Designing a minibinder against a nuclear transport factor 2 family protein

The target is a nuclear transport factor 2 family protein from Pseudomonadota: MQIQNHSDAVLIRTARAAQTAAIATGDFQAVASFWTEDITVRRALGQAVQGVKEALAALQPDDASVVPLVYQRETESVDVSADGLLAFEVGRWVGHPGEVQASPVIGGRYAAQWVKQDGRWRIRAEIFVALGKT

The starting binder is: SEEEEIEEELEKIVDFLEEIAEEDAKGADKMMKVMKSGGTKEDKEKVDKEFEKADEMVKEFKKRMNDLAKNLTPGDKEKLKEKYLKKLKKRFL

A model of the two together, with the target as the first chain:
């Protein structure tokens, strides 16, 4: 149990990193492969989206007045359920204007619920929060 | 002047973004608890009601940004974006 949960946590960290790399290169089919069909995302400073189609659209610029950001996410912790079928991830995110080489301009924390489906970890829900620096 | 009016409005818009972030935080604690507990889609939908105010504020933010930019030349839009990014970095990093 404990050894399996450690391995699952490593798999989830690896999946998050792979999705982050796919976002940076614009490989949206790869990005979507990490979501469940019923993915829900509550965006920082943005409306929630439901389903793969809306979640993909949210990663693309759709308004000329809004600066397009490229998001980078990093896992801080993963807690796997005792039965190994559910996990809770917490991490940090930043937004880079235009490309990942640009200096970030906004960031915060996120949390995600992962589920294991057919031996594979997929994200079912995410929430992103921007943190102000007052 | 027109530049001063744009700068003033941009500052207010970024102040408003900080208010949205504070409003998001109120619901985020509840959402994280539901997600950590393995809550159902219905449980998450109940928590979504906590974000209704923030969602309306986001619509207003988008409207204000669009109104500020809509009559600008492409070059002036780029200058506006640069000012906006600088203010974001100051407030959120």
């Amino acid at each position: 149990m404990q050894i399996q949960n450690h391995s699952d946590a490593v798999l989830i960290r690896t999946a998050r990193a792979a999705q982050t790399a796919a976002i940076a290169t614009g490989d949206f089919q790869a990005v979507a492969s990490f979501w469940t069909e019923d993915i829900t995302v509550r965006r920082a400073l943005g409306q929630a989206v439901q389903g793969v189609k809306e979640a993909l659209a949210a990663l693309q610029p759709d308004d000329a007045s809004v600066v397009p950001l490229v998001y980078q996410r990093e896992t801080e912790s993963v807690d796997v359920s005792a039965d190994g079928l559910l996990a809770f991830e917490v991490g940090r995110w930043v937004g880079h204007p235009g490309e990942v080489q640009a200096s970030p301009v906004i960031g915060g924390r996120y949390a995600a619920q992962w589920v294991k489906q057919d031996g594979r970890w997929r994200i079912r829900a995410e929430i992103f929060v921007a943190l102000g620096k007052t | 002047s027109e530049e001063e009016e744009i700068e003033e409005e941009l500052e207010k818009i970024v102040d408003f973004l900080e208010e949205i972030a504070e409003e998001d935080a109120k619901g985020a604690d509840k959402m994280m608890k539901v997600m950590k507990s393995g809550g159902t889609k219905e449980d998450k939908e109940k928590v979504d009601k906590e974000f209704e105010k923030a969602d309306e504020m986001v619509k207003e933010f988008k409207k204000r940004m669009n109104d500020l930019a809509k009559n600008l030349t492409p070059g002036d839009k780029e200058k506006l974006k640069e000012k906006y990014l600088k203010k974001l970095k100051k407030r959120f990093l």

All structures and binding effects described here are predicted by computer, not measured in a laboratory.

What do Met32Ala and Met35Leu do in the binder's first helix? Met32 rests on target Ala111, while Met35 lies across a strand surface including target Phe88, Ala111 to Gln113, and Ala125 to Ile127.

Result: The pair is computed to be favorable and becomes the parent sequence. Leu35 keeps most of methionine's contacts, including a backbone hydrogen bond to target Gln113, while Ala32 only grazes the surface. Leucine's lower flexibility may help, but neither substitution is tested alone.

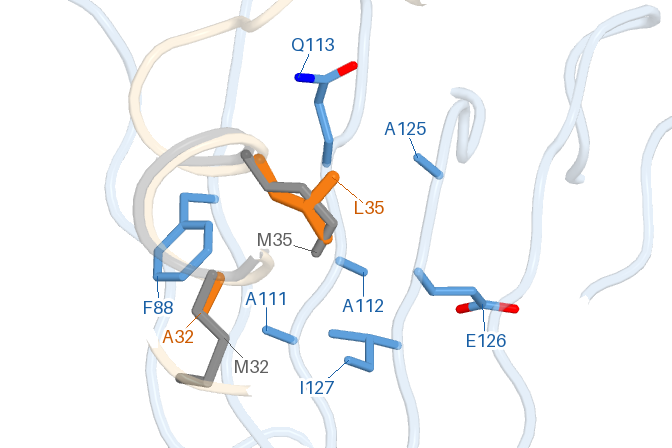
Met35Leu and Met32Ala near target Phe88, Ala111 and Gln113, with old side chains gray, new ones orange and target residues blue. In every panel, a dashed line is a polar contact in that particular model; some don't hold up in repeat predictions, and the text doesn't count them.

How do Ala32Leu, Lys36Asp and Lys81Leu fare? Ala32 skims target Phe88 and Ala111, Lys36 forms a salt bridge with target Asp79, and Lys81, in the third helix, hydrogen-bonds to the target's Ala64 backbone.

Result: This is a poorer predicted binder, so the parent stays. Leu32 reaches target Ala111, but Asp36 faces a like charge, and both Lys81 and Leu35 lose their hydrogen bonds. Repulsion plausibly contributes.

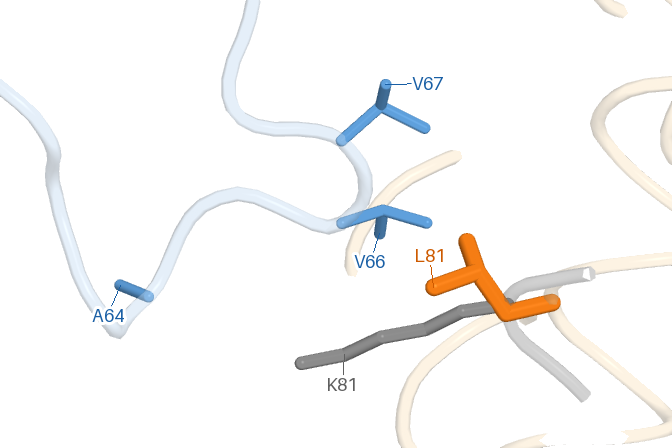
Lys81Leu beside target Ala64, Val66 and Val67.

Next, what about Met31Ile, Leu35Ala and Leu88Ala? Met31 touches target Ile127, Leu35 covers the patch around target Phe88, and Leu88 meets target Val105 and Ile106.

Result: The set is predicted to destabilize the complex severely and is dropped. No reliable binding arrangement emerges, so new contacts cannot be read. Shrinking two leucines probably removes too much nonpolar surface.

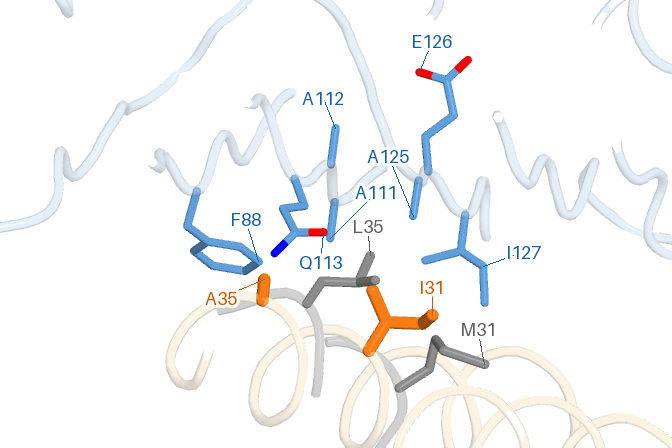
Leu35Ala and Met31Ile with target Phe88, Gln113 and Ile127.

What follows from Asp24Glu, Phe51Leu and Asp55Arg? Asp24 hydrogen-bonds to the target's Leu45 backbone. In the second helix, Phe51 lies against target Arg42 and Ile127, and Asp55 pairs with that arginine.

Result: Predicted binding is about the same, and the parent stands. Leu51 makes little contact and Arg55 sits near a like charge. Glu24, however, keeps its hydrogen bond and adds contact with target Ala44 and Leu45, which may compensate.

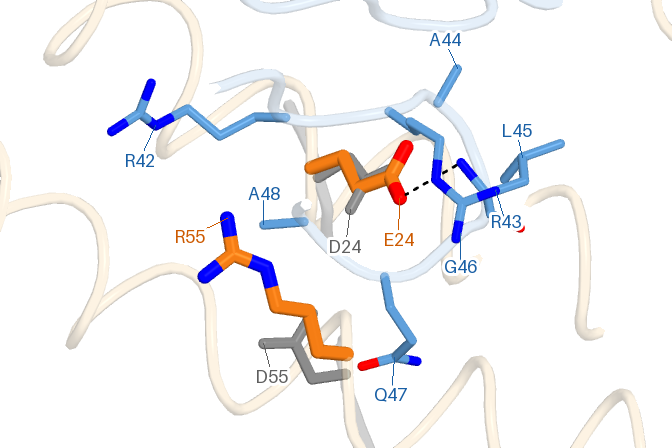
Asp24Glu and Asp55Arg along the target's Arg42 to Ala48 segment.

How does the binder take Phe51Trp, Asp55Ser and Leu85Met? Phe51 and Asp55 both engage target Arg42, while Leu85 sits among target Val67, Pro97 and Val105.

Result: The combination is computed to be unfavorable and is discarded. Met85 keeps the same neighbors, and Trp51 and Ser55 hydrogen-bond to target Arg42. That arginine gains a salt bridge to binder Asp24 but loses those to positions 48 and 55, possibly a poor trade.

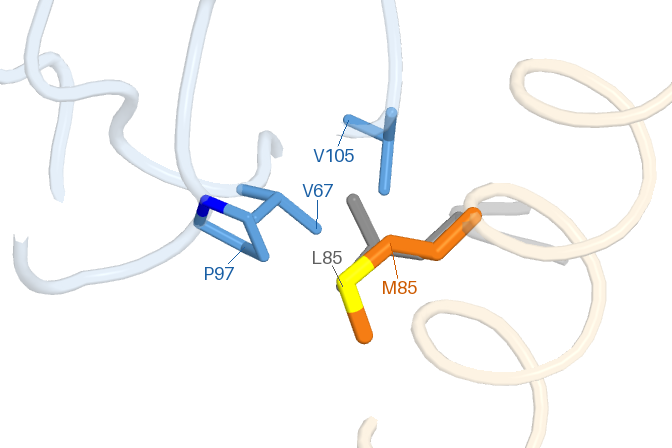
Leu85Met among target Val67, Pro97 and Val105.

What happens with Phe51Tyr and Leu93Phe? Phe51 contacts target Arg42 and Ile127, and the binder's terminal Leu93 touches target Pro104 and Val105.

Result: The pair is computed to be neutral and is not kept. Phe93 also reaches target Val94 and Ile106, while Tyr51 loses target Ile127, so the effects may cancel.

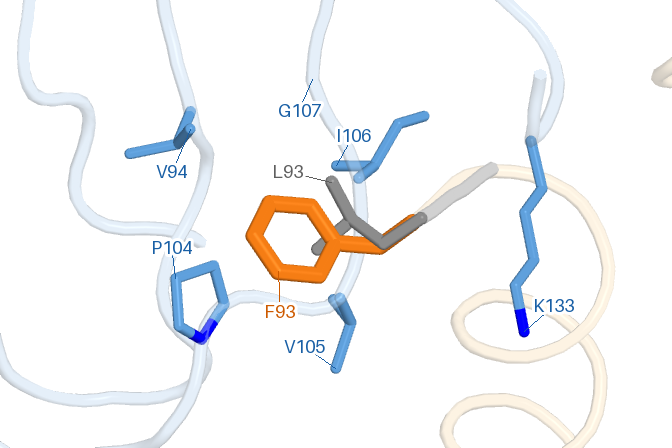
Leu93Phe near target Val94, Pro104, Val105 and Ile106.

Where do Leu17Val, Leu35Asn and Asn66His lead? Leu17 leans on target Leu45, Leu35 occupies the strand patch, and Asn66 hydrogen-bonds to target Ser65.

Result: They give a much poorer predicted binder, which is set aside. Val17 holds its contact, but His66 has no lasting partner and Asn35 retains only the backbone hydrogen bond. A small polar amide likely suits this largely nonpolar patch badly.

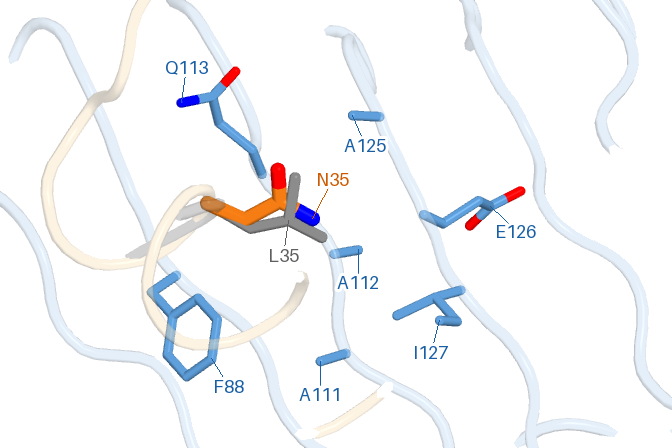
Leu35Asn facing target Phe88, Gln113 and Ala125.

Do Leu17Met and Ala32Ile make a difference? Leu17 contacts target Leu45, and Ala32 brushes target Phe88 and Ala111.

Result: Predicted stability hardly moves, and the parent remains. Met17 loosens its contact while Ile32 settles against target Phe88, suggesting some latitude at both positions.

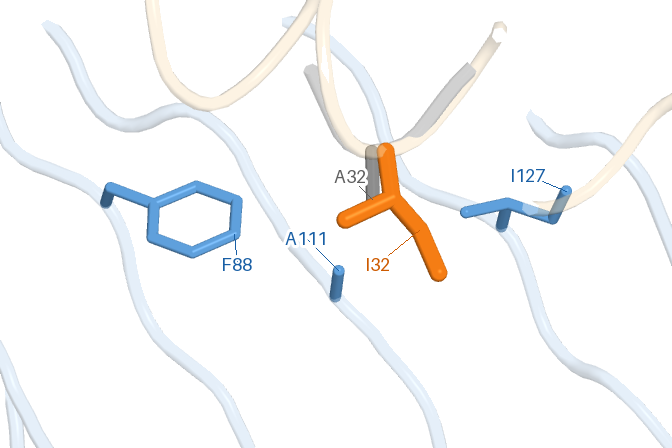
Ala32Ile near target Phe88, Ala111 and Ile127.

What about Lys89Asp and Lys90Arg, near the binder's tail? Lys89 lies against target Val105, with a hydrogen bond between their backbones, and Lys90 grazes target Lys133.

Result: The computed effect is negligible, so neither is adopted. Asp89 trades target Val105 for a backbone hydrogen bond to target Lys133, perhaps an even exchange, and Arg90 stays peripheral.

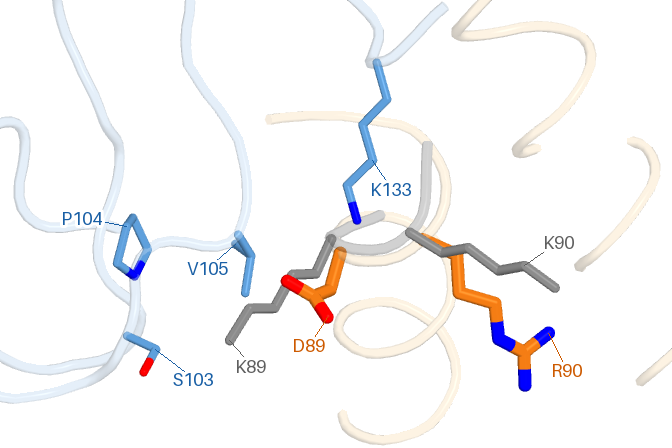
Lys89Asp and Lys90Arg near target Val105 and Lys133.

What comes of Lys36Ile and Asp48Gln? Lys36 forms a salt bridge with target Asp79, and Asp48 forms one with target Arg42.

Result: A large destabilization of the complex is predicted, and the parent stays. Ile36 still touches target Phe88 and Gln48 hydrogen-bonds to target Arg42, but both charge pairs vanish. That is the likely cost, though their shares cannot be separated.

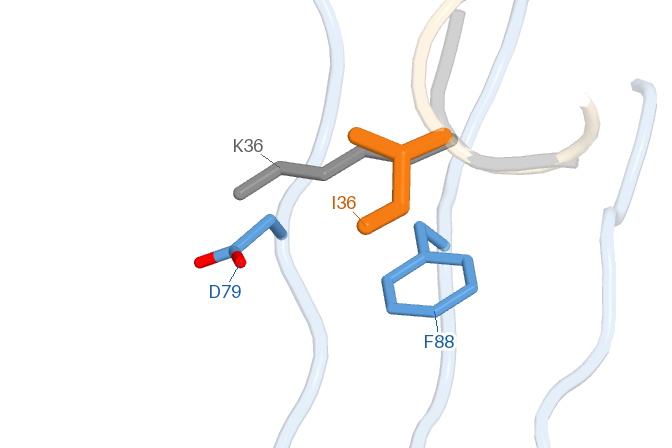
Lys36Ile beside target Asp79 and Phe88.

How do Lys41Arg and Arg91Lys compare with the parent? Lys41 just reaches target Gln50, and Arg91 shares a backbone hydrogen bond with target Lys133.

Result: The variant is a comparable predicted binder and is not retained. Charges and contacts persist, as might be expected when one contact is marginal and the other uses only backbone atoms.

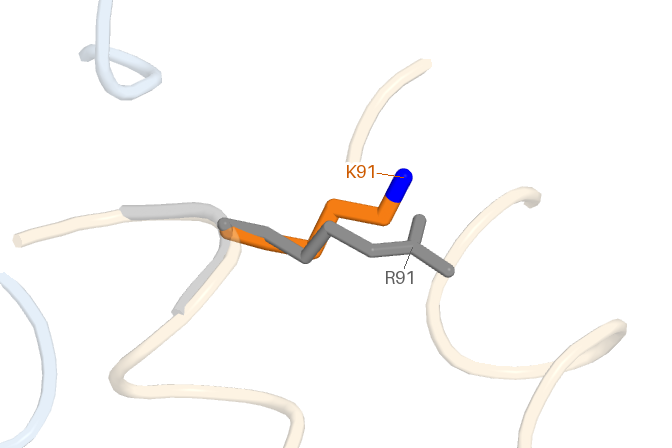
Arg91Lys, with no target residue near enough to be drawn.

What do Leu35Tyr and Lys89Gln bring? Leu35 spans the patch around target Phe88, and Lys89 adjoins target Val105.

Result: The complex is predicted to be about as stable, leaving the parent in place. Tyr35 covers the patch, reaches target Ile127 and hydrogen-bonds to the target's Glu126 backbone. Gln89 adds a bond to the target's Pro104 backbone. The patch seems to accept a ring, though the extra contacts bring no clear gain.

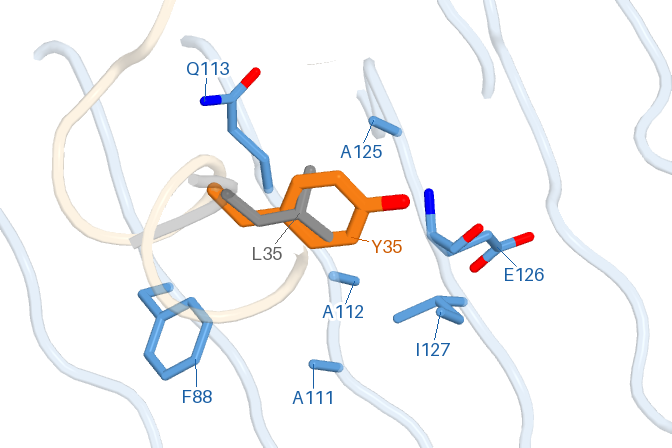
Leu35Tyr with target Phe88, Glu126 and Ile127.

What is the effect of Asp48Pro, Asn66Asp and Tyr84Asn? Asp48 pairs with target Arg42, Asn66 bonds to target Ser65, and Tyr84 lightly touches target Val67.

Result: The trio is computed to be strongly unfavorable and is dropped. Pro48 loses the salt bridge and may distort its helix. Asp66 keeps its bond but sits near the like charge of target Asp63, and Asn84 only skims target Ser65. Any of these could contribute.

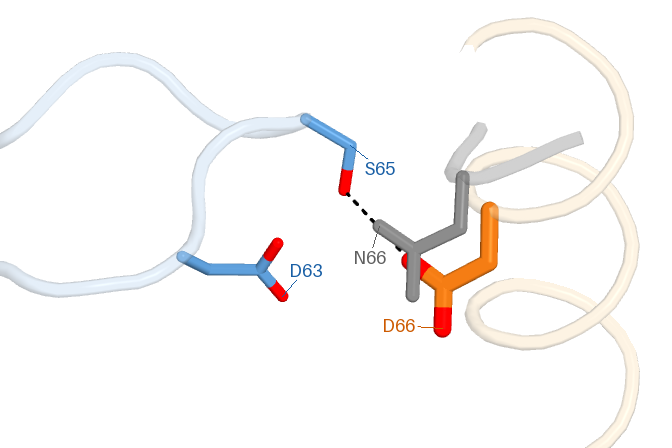
Asn66Asp beside target Asp63 and Ser65.

How about Phe51Tyr, Phe92Val and Leu93Val? Phe51 meets target Arg42 and Ile127, Phe92 nestles against target Ile106, Ala130 and Gly132, and Leu93 contacts target Pro104 and Val105.

Result: This is a far poorer predicted binder, and the parent holds. Val92 keeps only target Ile106, Val93 leaves its former partners, and binder Lys89 loses its backbone bond. Since Tyr51 appeared in a neutral round, the shortened tail side chains are the likelier cause.

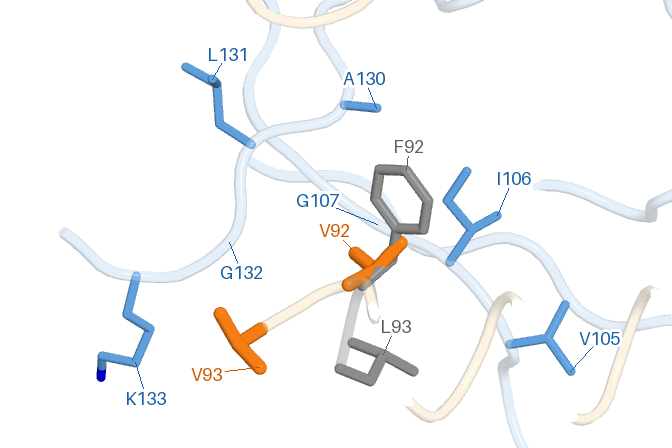
Phe92Val and Leu93Val near target Val105, Ile106 and Ala130.

What do Lys36Arg and Lys89Leu change? Lys36 contacts target Asp79 and Phe88, and Lys89 lies along target Val105.

Result: They are computed to make little difference and are not carried forward. Arg36 preserves the salt bridge, and Leu89 keeps lysine's contacts. Charge may matter at position 36, whereas position 89 appears permissive.

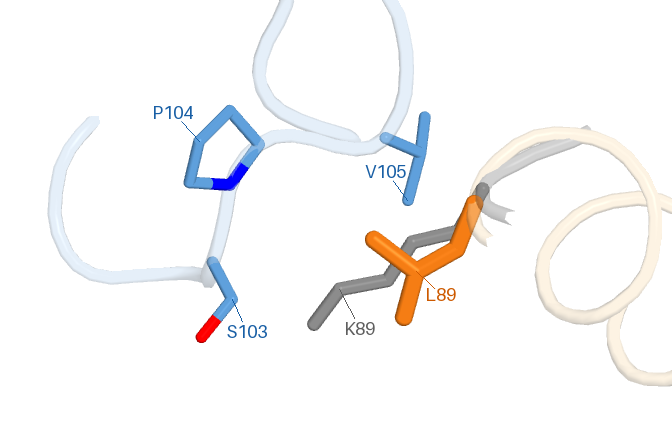
Lys89Leu near target Ser103, Pro104 and Val105.

What happens with Asp24Gln, Ala25Leu and Lys41Leu? Asp24 bonds to the target's Leu45 backbone, Ala25 has no consistent partner, and Lys41 grazes target Gln50.

Result: These substitutions are predicted to stabilize the complex and form the new parent sequence. Gln24 hydrogen-bonds to the backbones of target Arg43 and Leu45, Leu25 reaches target Val129 and Leu131, and Leu41 remains marginal. The added bond and nonpolar contact plausibly explain the gain, though neither is isolated.

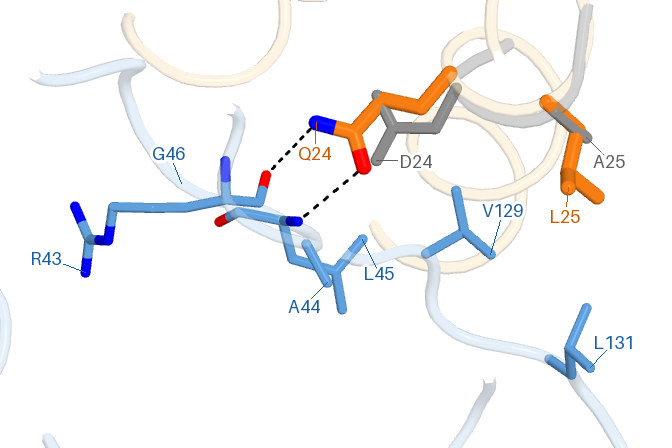
Asp24Gln and Ala25Leu with target Arg43, Leu45, Val129 and Leu131.

The best predicted binder overall carries Asp24Gln, Ala25Leu, Met32Ala, Met35Leu and Lys41Leu, and its interface is modelled with confidence: SEEEEIEEELEKIVDFLEEIAEEQLKGADKMAKVLKSGGTLEDKEKVDKEFEKADEMVKEFKKRMNDLAKNLTPGDKEKLKEKYLKKLKKRFL

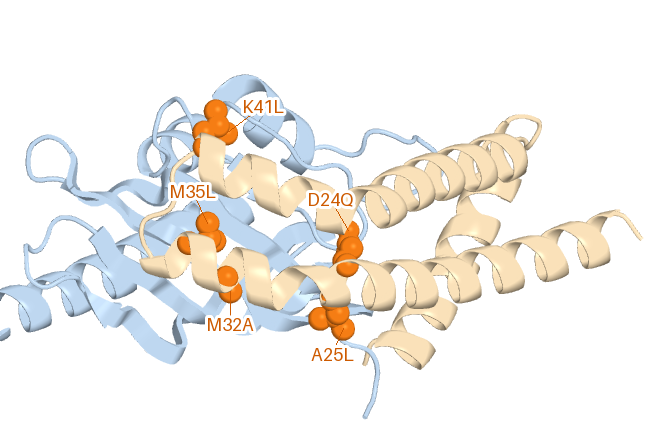
The whole final complex, with the target pale blue, the binder pale orange and side chains that differ from the start as orange spheres.

For this target, the predictions favor large, mostly nonpolar side chains in several places, although substitutions were always tested in groups. Binder position 35 suits leucine or tyrosine on the strands around target Phe88. Leu85, Leu88, Phe92 and a bulky residue at 93 cover the region around target Val105 and Ile106. Leu25 extends the interface to target Val129 and Leu131, beside Gln24 and its bonds to the target's backbone.

Among charges, the predictions favor Asp48 opposite target Arg42 and lysine or arginine at 36 near target Asp79, although the latter salt bridge is not seen in the final model. Binder positions 32 and 89 look tolerant. The changes to avoid are alanine or asparagine at 35, valines at 92 and 93 together, loss of the charge at 48, and aspartate at 36 or 66 facing the target's own acids.